Mutations in a minibinder against a Prevotellaceae DUF5024 protein

A lysine is the most versatile residue at this site on the DUF5024 domain-containing protein from Prevotellaceae, offering a charge, hydrogen bonds and an aliphatic stem to pack against. It sits in a β-sheet, which the 83-residue starting binder extends with its fourth strand and covers with two helices.

Target sequence: MPRRYLLMMLMLLASLMATAQNSIDRMVEHFSTVGGSSFTTAVKRNPKTRKVEKVVKRLTTTGAQGHQFVSTFKEEAARQRNVVTTMADGYTTMIVGVEGAKQNRVYTLRYKGNGYSGEVTVTIIINMKE

Starting binder: QEEFEVITAPFELKLDDDDDDAFWPLIYRAKRGPDGAIIILRSDDIEITTRFSDGDLDKALADLRKALLLLLSDNDDDAAEAQ

Co-folded model of the target and the binder:
């Protein structure tokens, strides 16, 4: 097999592995560019090594997009084992924890009802394992 | 033609709910354009960018503040603080 075809196949395989990210990550990336929402990315670096220590991604929206957030998050949470649900001040918060080799991720959804009313917030907190 | 509006203003973030004097005085820059607005806050080892499409600066600053508080929280508290 020519070397250039091997490299192309390896890059294709790496791309397919990248697309195996969880559906909440894909939803946040997609809606971060759509009007009618607010998207925040916050990064903290180690002052000595300059490596990323923690990332926060937070996406807020309302209406039909909010309902889509709720629906997608619930479907992913149903596939996960570390899920906690709490209720306070009329809002429901769902929390999904995912531990990985290089990072720990916490996904949080805050919503009312089915997500059509009020503000819906999805938060991703990524803690890097040094 | 609508130009970008640049706003530079002091921003105080309360660091500890139990200590009224625990504030972080910060400076942010905000640009407003026809396709939306961006807030950028940069301090030492922290960078925060908030993009918002409807131009509500007060809401965007509140979103930025929440993300900063989450960024500064301990890992064990992340879930509780995300609410």
């Amino acid at each position: 097999m020519p070397r250039r075809y091997l490299l192309m196949m390896l890059m294709l395989l790496a791309s397919l592995m990248a697309t195996a990210q969880n559906s909440i990550d894909r939803m946040v990336e997609h809606f971060s560019t759509v009007g009618g929402s607010s998207f925040t990315t916050a990064v903290k670096r180690n002052p000595k090594t300059r490596k990323v220590e923690k990332v926060v991604k937070r996406l807020t929206t309302t209406g039909a997009q909010g309902h889509q957030f709720v629906s997608t998050f619930k479907e992913e949470a149903a596939r996960q084992r570390n899920v906690v649900t709490t209720m306070a001040d009329g809002y429901t918060t769902m929390i999904v924890g995912v531990e990985g080799a290089k990072q720990n991720r916490v996904y949080t959804l805050r919503y009312k009802g089915n997500g059509y009313s009020g503000e819906v917030t999805v938060t991703i907190i990524i803690n890097m394992k040094e | 033609q609508e130009e970008f509006e640049v706003i530079t203003a002091p921003f105080e973030l309360k660091l500890d709910d139990d200590d009224d004097d625990a504030f972080w005085p910060l400076i942010y820059r905000a640009k407003r354009g026809p396709d939306g607005a961006i807030i950028i806050l940069r301090s030492d080892d922290i960078e925060i960018t908030t993009r918002f499409s409807d131009g509500d600066l007060d809401k965007a600053l509140a979103d930025l503040r929440k993300a900063l508080l989450l960024l500064l929280s301990d890992n064990d508290d992340d879930a509780a603080e995300a609410q």

All structures and outcomes here come from a computational model and are plausible predictions that no experiment has checked. Mutations are always in the binder, and each mutant is compared with the parent, the best design up to that point.

The first mutant combines D45V, L70W and N75H. Loop residue Asp45 forms a salt bridge with target Arg50, Leu70 in helix 1 rests on target Val56, and loop residue Asn75 hydrogen-bonds to target Asn127. Predicted affinity falls. Trp70 reaches target Thr123 and Ile125, but the Arg50 bridge disappears, His75 finds no lasting partner, and binder Asp78 lets go of target Lys54, Ile125 and Asn127. These losses probably outweigh the added packing.

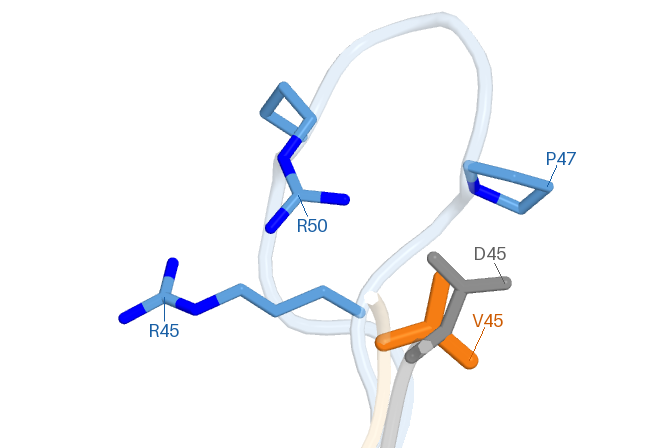
D45V beside target Arg45, Pro47 and Arg50, with the old side chain gray, the new one orange and target residues blue. Each close-up shows one of several predicted models, with close polar atoms joined by dashes; a bond that most other predictions lack is treated as absent in the text.

L71N changes a helix 1 leucine nestled among target Ala42, Val43, Lys44, Lys54 and Val56. It is predicted to destabilize the complex severely, and the binder can no longer be placed reliably. A polar amide probably suits this pocket of nonpolar groups and lysine stems poorly.

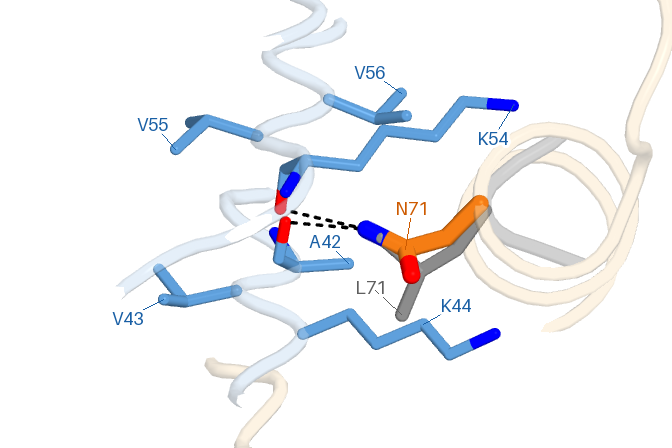
L71N among target Ala42, Val43, Lys44, Lys54 and Val56.

K59A removes a helix 1 lysine that pairs with target Glu119. Predicted affinity is essentially unchanged, and the parent stays. Ala59 makes no persistent contact, so the salt bridge seems to contribute little, as is common when water competes for the charges.

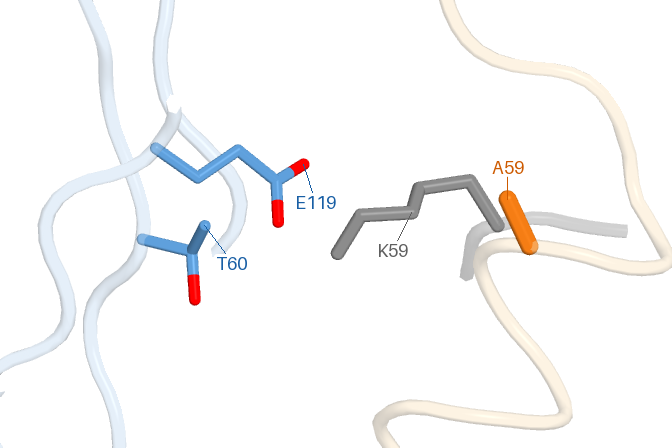
K59A near target Thr60 and Glu119.

D45Q, K66F and L71Y alter the aspartate facing target Arg50, a helix 1 lysine lying against target Arg58, and the pocket leucine. The calculation strongly disfavors this mutant and yields no dependable binding geometry. Tyrosine may be too bulky for the pocket, though its effect cannot be separated from the others.

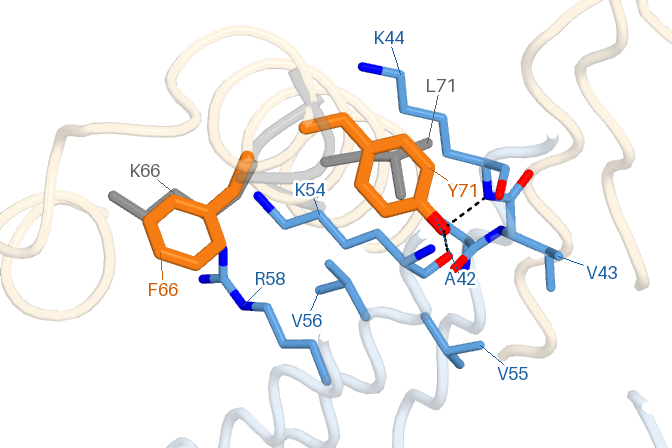
L71Y and K66F with target Ala42, Lys44, Lys54, Val56 and Arg58.

L71M puts methionine in place of the leucine between target Ala42 and Val56. The change is predicted to be tolerated, without a gain, and is not kept. Met71 retains the pocket contacts, adds target Val55 and makes a backbone hydrogen bond to target Lys54, while binder Asn75 loses its hydrogen bond. A flexible nonpolar chain apparently serves as well as leucine.

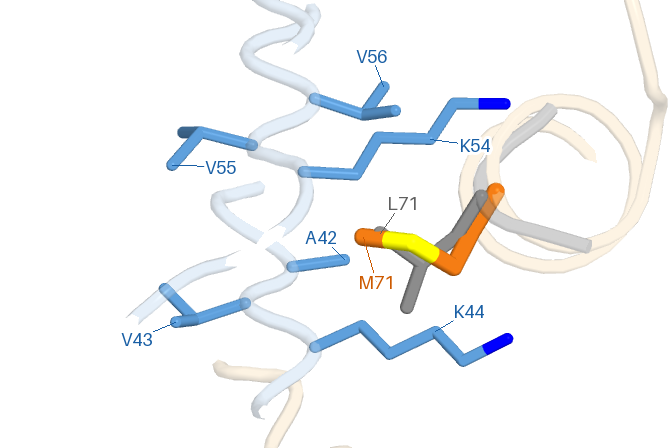
L71M among target Ala42, Lys44, Lys54, Val55 and Val56.

The next mutant carries D45N, I46V and R51F. Asp45 pairs with target Arg50, while in strand 4 Ile46 leans on target Lys44 and Arg51 bonds to the backbone of target Phe39. Predicted affinity holds level, leaving the parent in place. Asn45 hydrogen-bonds to target Arg50, Val46 only grazes the target, and Phe51 keeps the backbone bond. The strand pairing seems to depend little on these side chains.

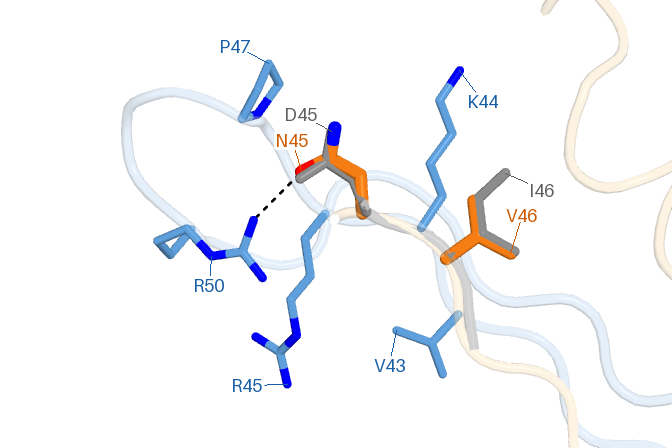
D45N and I46V beside target Val43, Lys44, Arg45 and Arg50.

A67E replaces a helix 1 alanine that sits against target Thr40. Predicted affinity drops sharply, and no convincing complex emerges. The helix probably lies too close to the sheet here to admit a larger, charged group.

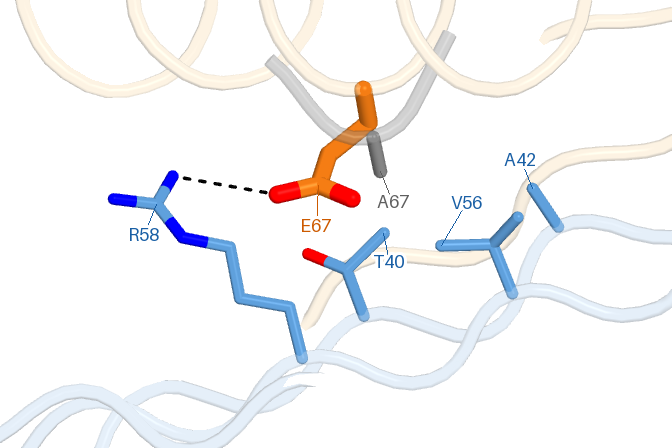
A67E facing target Thr40, Ala42, Val56 and Arg58.

T49V exchanges a hydroxyl for a methyl group in strand 4, where the threonine's backbone pairs with target Thr41. This is predicted to stabilize the complex, and the mutant becomes the parent. Val49 makes the same backbone bond, so the contacts do not explain the gain. Valine's strong preference for β-strands may help hold the pairing edge in shape.

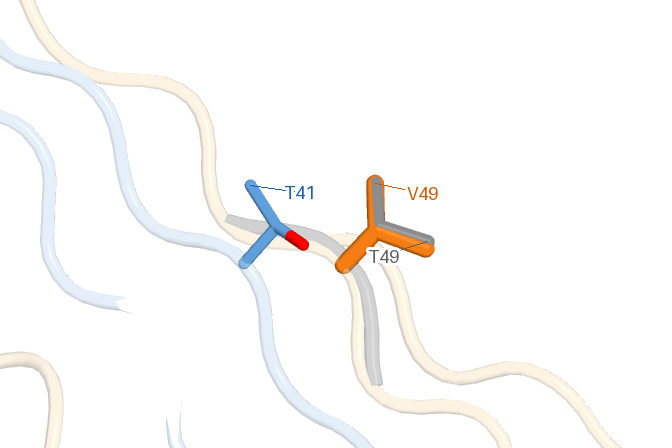
T49V next to target Thr41.

A30V enlarges a strand 2 alanine that has no lasting contact with the target. The calculation is indifferent to it, and it is dropped. Val30 also stays off the interface, which likely accounts for the result.

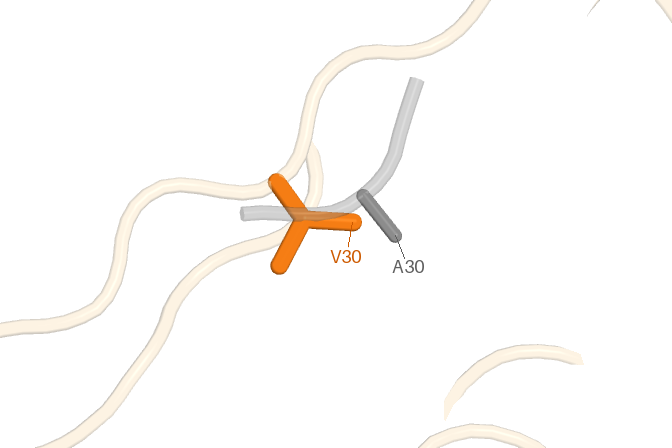
A30V, with no target residue close enough to draw.

A67D, L70F and D78R span both helices. Ala67 touches target Thr40, Leu70 covers target Val56, and Asp78 in helix 2 forms a salt bridge with target Lys54. The combination is predicted to be highly damaging, with no trustworthy bound arrangement. Asp67 resembles the glutamate tried earlier and Arg78 could repel the target lysine, but no single cause is isolated.

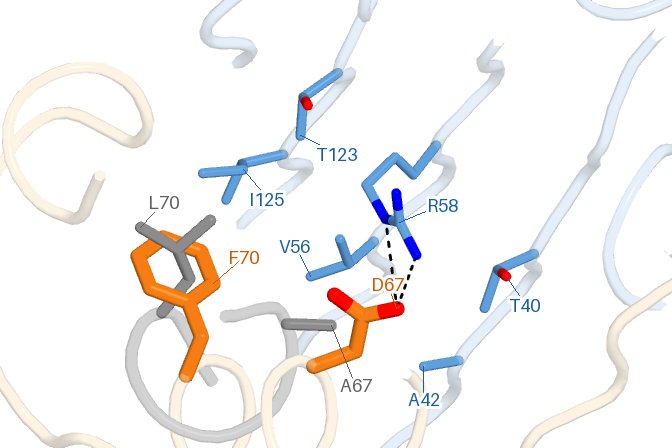
L70F and A67D with target Thr40, Val56, Arg58 and Ile125.

D56N neutralizes a loop aspartate with no regular partner on the target. Predicted affinity stays about the same, and the parent is retained. Asn56 finds no partner either, suggesting that this charge matters little.

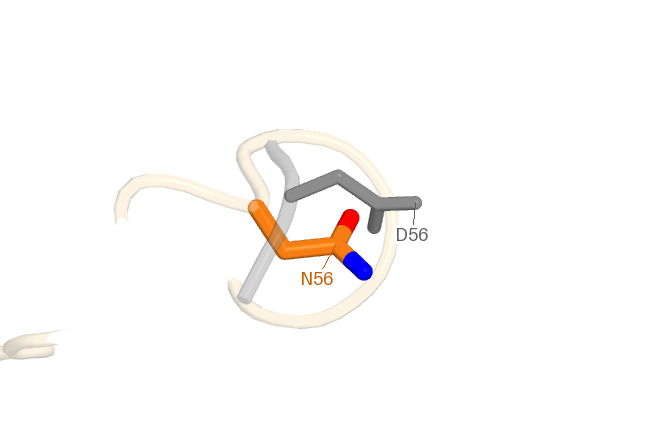
D56N, with no target residue within drawing range.

I48L, L71Y and A79I change a strand 4 isoleucine resting on target Ala42, the pocket leucine, and a helix 2 alanine touching target Ile95. Predicted affinity is far lower, and the binder's position becomes uncertain. Tyr71 is again a plausible cause, although the accompanying mutations may contribute.

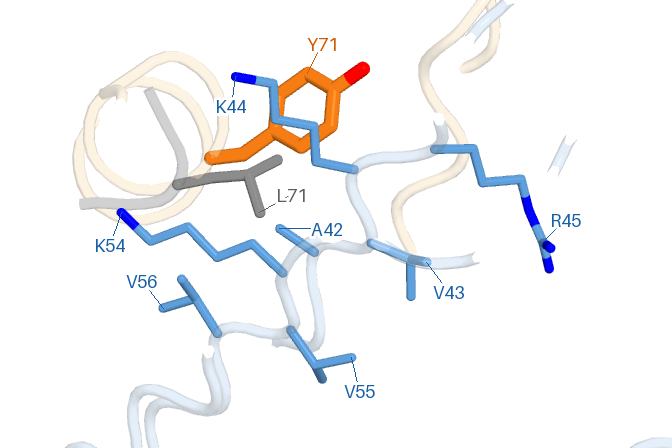
L71Y among target Ala42, Val43, Lys44, Lys54 and Val56.

L64F, L70V and L71F all lie in helix 1, where Leu64 brushes target Thr40, Leu70 meets target Lys54 and Val56, and Leu71 fills the pocket. The mutant is heavily disfavored by the calculation. Phe64 has no stable contact, Val70 touches target Ile125 instead, and Phe71 bonds to target Lys54 through the backbone but no longer packs against it. Binder Ser73 and Asn75 lose hydrogen bonds, while binder Phe52 and Ser53 gain contacts around target Ser37. The altered shapes may seat the helix less snugly.

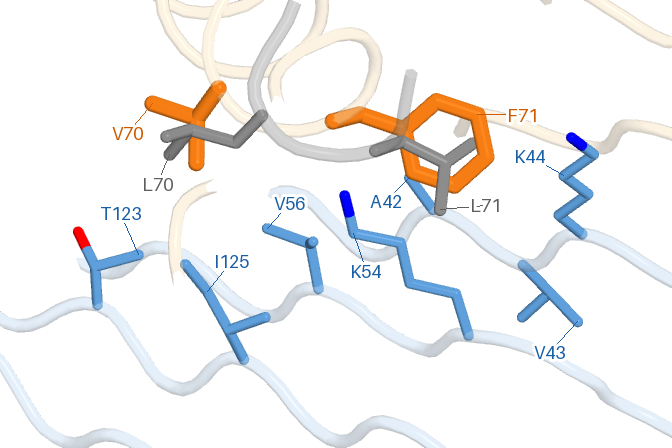
L71F and L70V with target Ala42, Lys44, Lys54, Val56 and Ile125.

L13V, A37G and D45G each shorten a side chain. Leu13 in strand 1 and Ala37 in strand 3 lie off the interface, whereas Asp45 contacts target Arg45, Pro47 and Arg50. Predicted affinity rises, and all three mutations join T49V in the parent. Gly45 keeps only the backbone bond to target Arg45. Binder Ser53 gains a hydrogen bond to target Ser37, and binder Asp76 a salt bridge to target Lys54. Against that, binder Asp44, Ser73 and Asn75 lose hydrogen bonds, and binder Asp63 nears the like charge of target Glu119. The binder may settle into a better overall fit, but no one mutation can be credited.

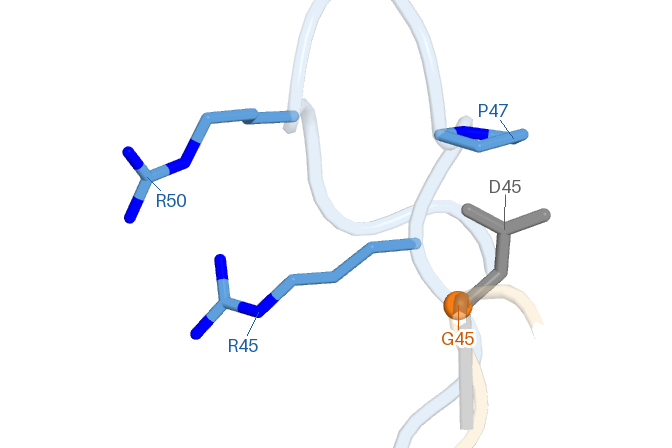
D45G beside target Arg45, Pro47 and Arg50.

I46V, A62R and A80L come together next. In this parent, Ile46 skims target Val43 and Lys44, Ala62 in helix 1 has no consistent contact, and Ala80 in helix 2 sits on target Thr108. The set is predicted to destabilize the complex greatly, leaving no well-defined binding mode. Since Val46 is tolerated in an earlier mutant, the larger residues at 62 and 80 are likelier causes.

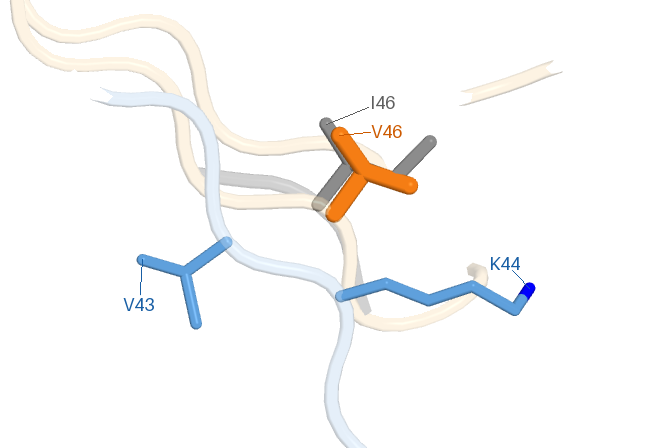
I46V next to target Val43 and Lys44.

K66G, L70I and A80L replace the lysine lying against the like-charged target Arg58, the leucine on target Val56 and Ile125, and the alanine on target Thr108. Predicted affinity falls steeply, and the model cannot settle on a bound structure. Glycine and β-branched isoleucine may weaken helix 1, and Leu80 may crowd the sheet, but their effects are not separated.

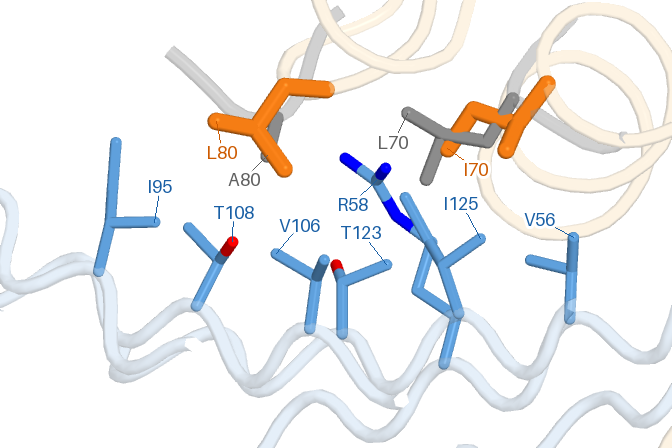
L70I and A80L with target Val56, Ile95, Thr108 and Ile125.

The best design overall carries L13V, A37G, D45G and T49V. Its predicted affinity is higher than that of the starting binder, and its interface is modelled with confidence.

Final binder: QEEFEVITAPFEVKLDDDDDDAFWPLIYRAKRGPDGGIIILRSDGIEIVTRFSDGDLDKALADLRKALLLLLSDNDDDAAEAQ

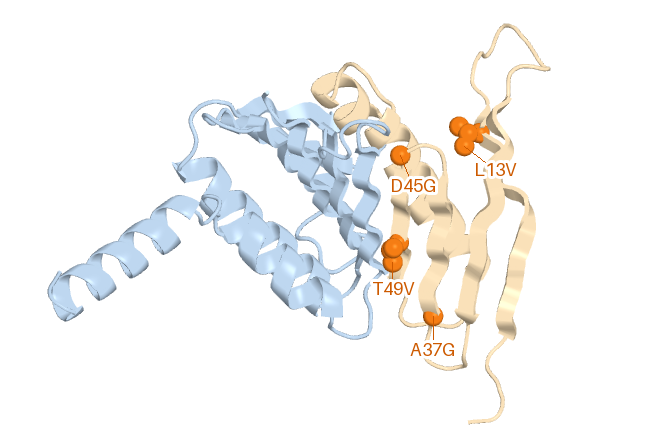
The whole final complex, with the target pale blue, the binder pale orange and side chains that differ from the start as orange spheres.

The predictions favor a binder that pairs its backbone with the target strand from Phe39 to Arg45, through binder positions 45, 47, 49 and 51. Valine is preferred to threonine at 49, and position 45 needs no charge. Across the sheet, they favor leucine or methionine at binder position 71 and a small residue such as alanine at 67. The best design also keeps Leu70 on target Val56, Ala80 on target Thr108 and an aspartate near target Lys54, whereas the salt bridge to target Glu119 appears dispensable.

The clearest things to avoid in the binder are a polar residue such as asparagine at 71 and an acidic one at 67. Aromatic rings at 71, replacements for Leu70 and leucine at 80 also warrant caution, although they are disfavored only in combinations that leave their individual effects unknown.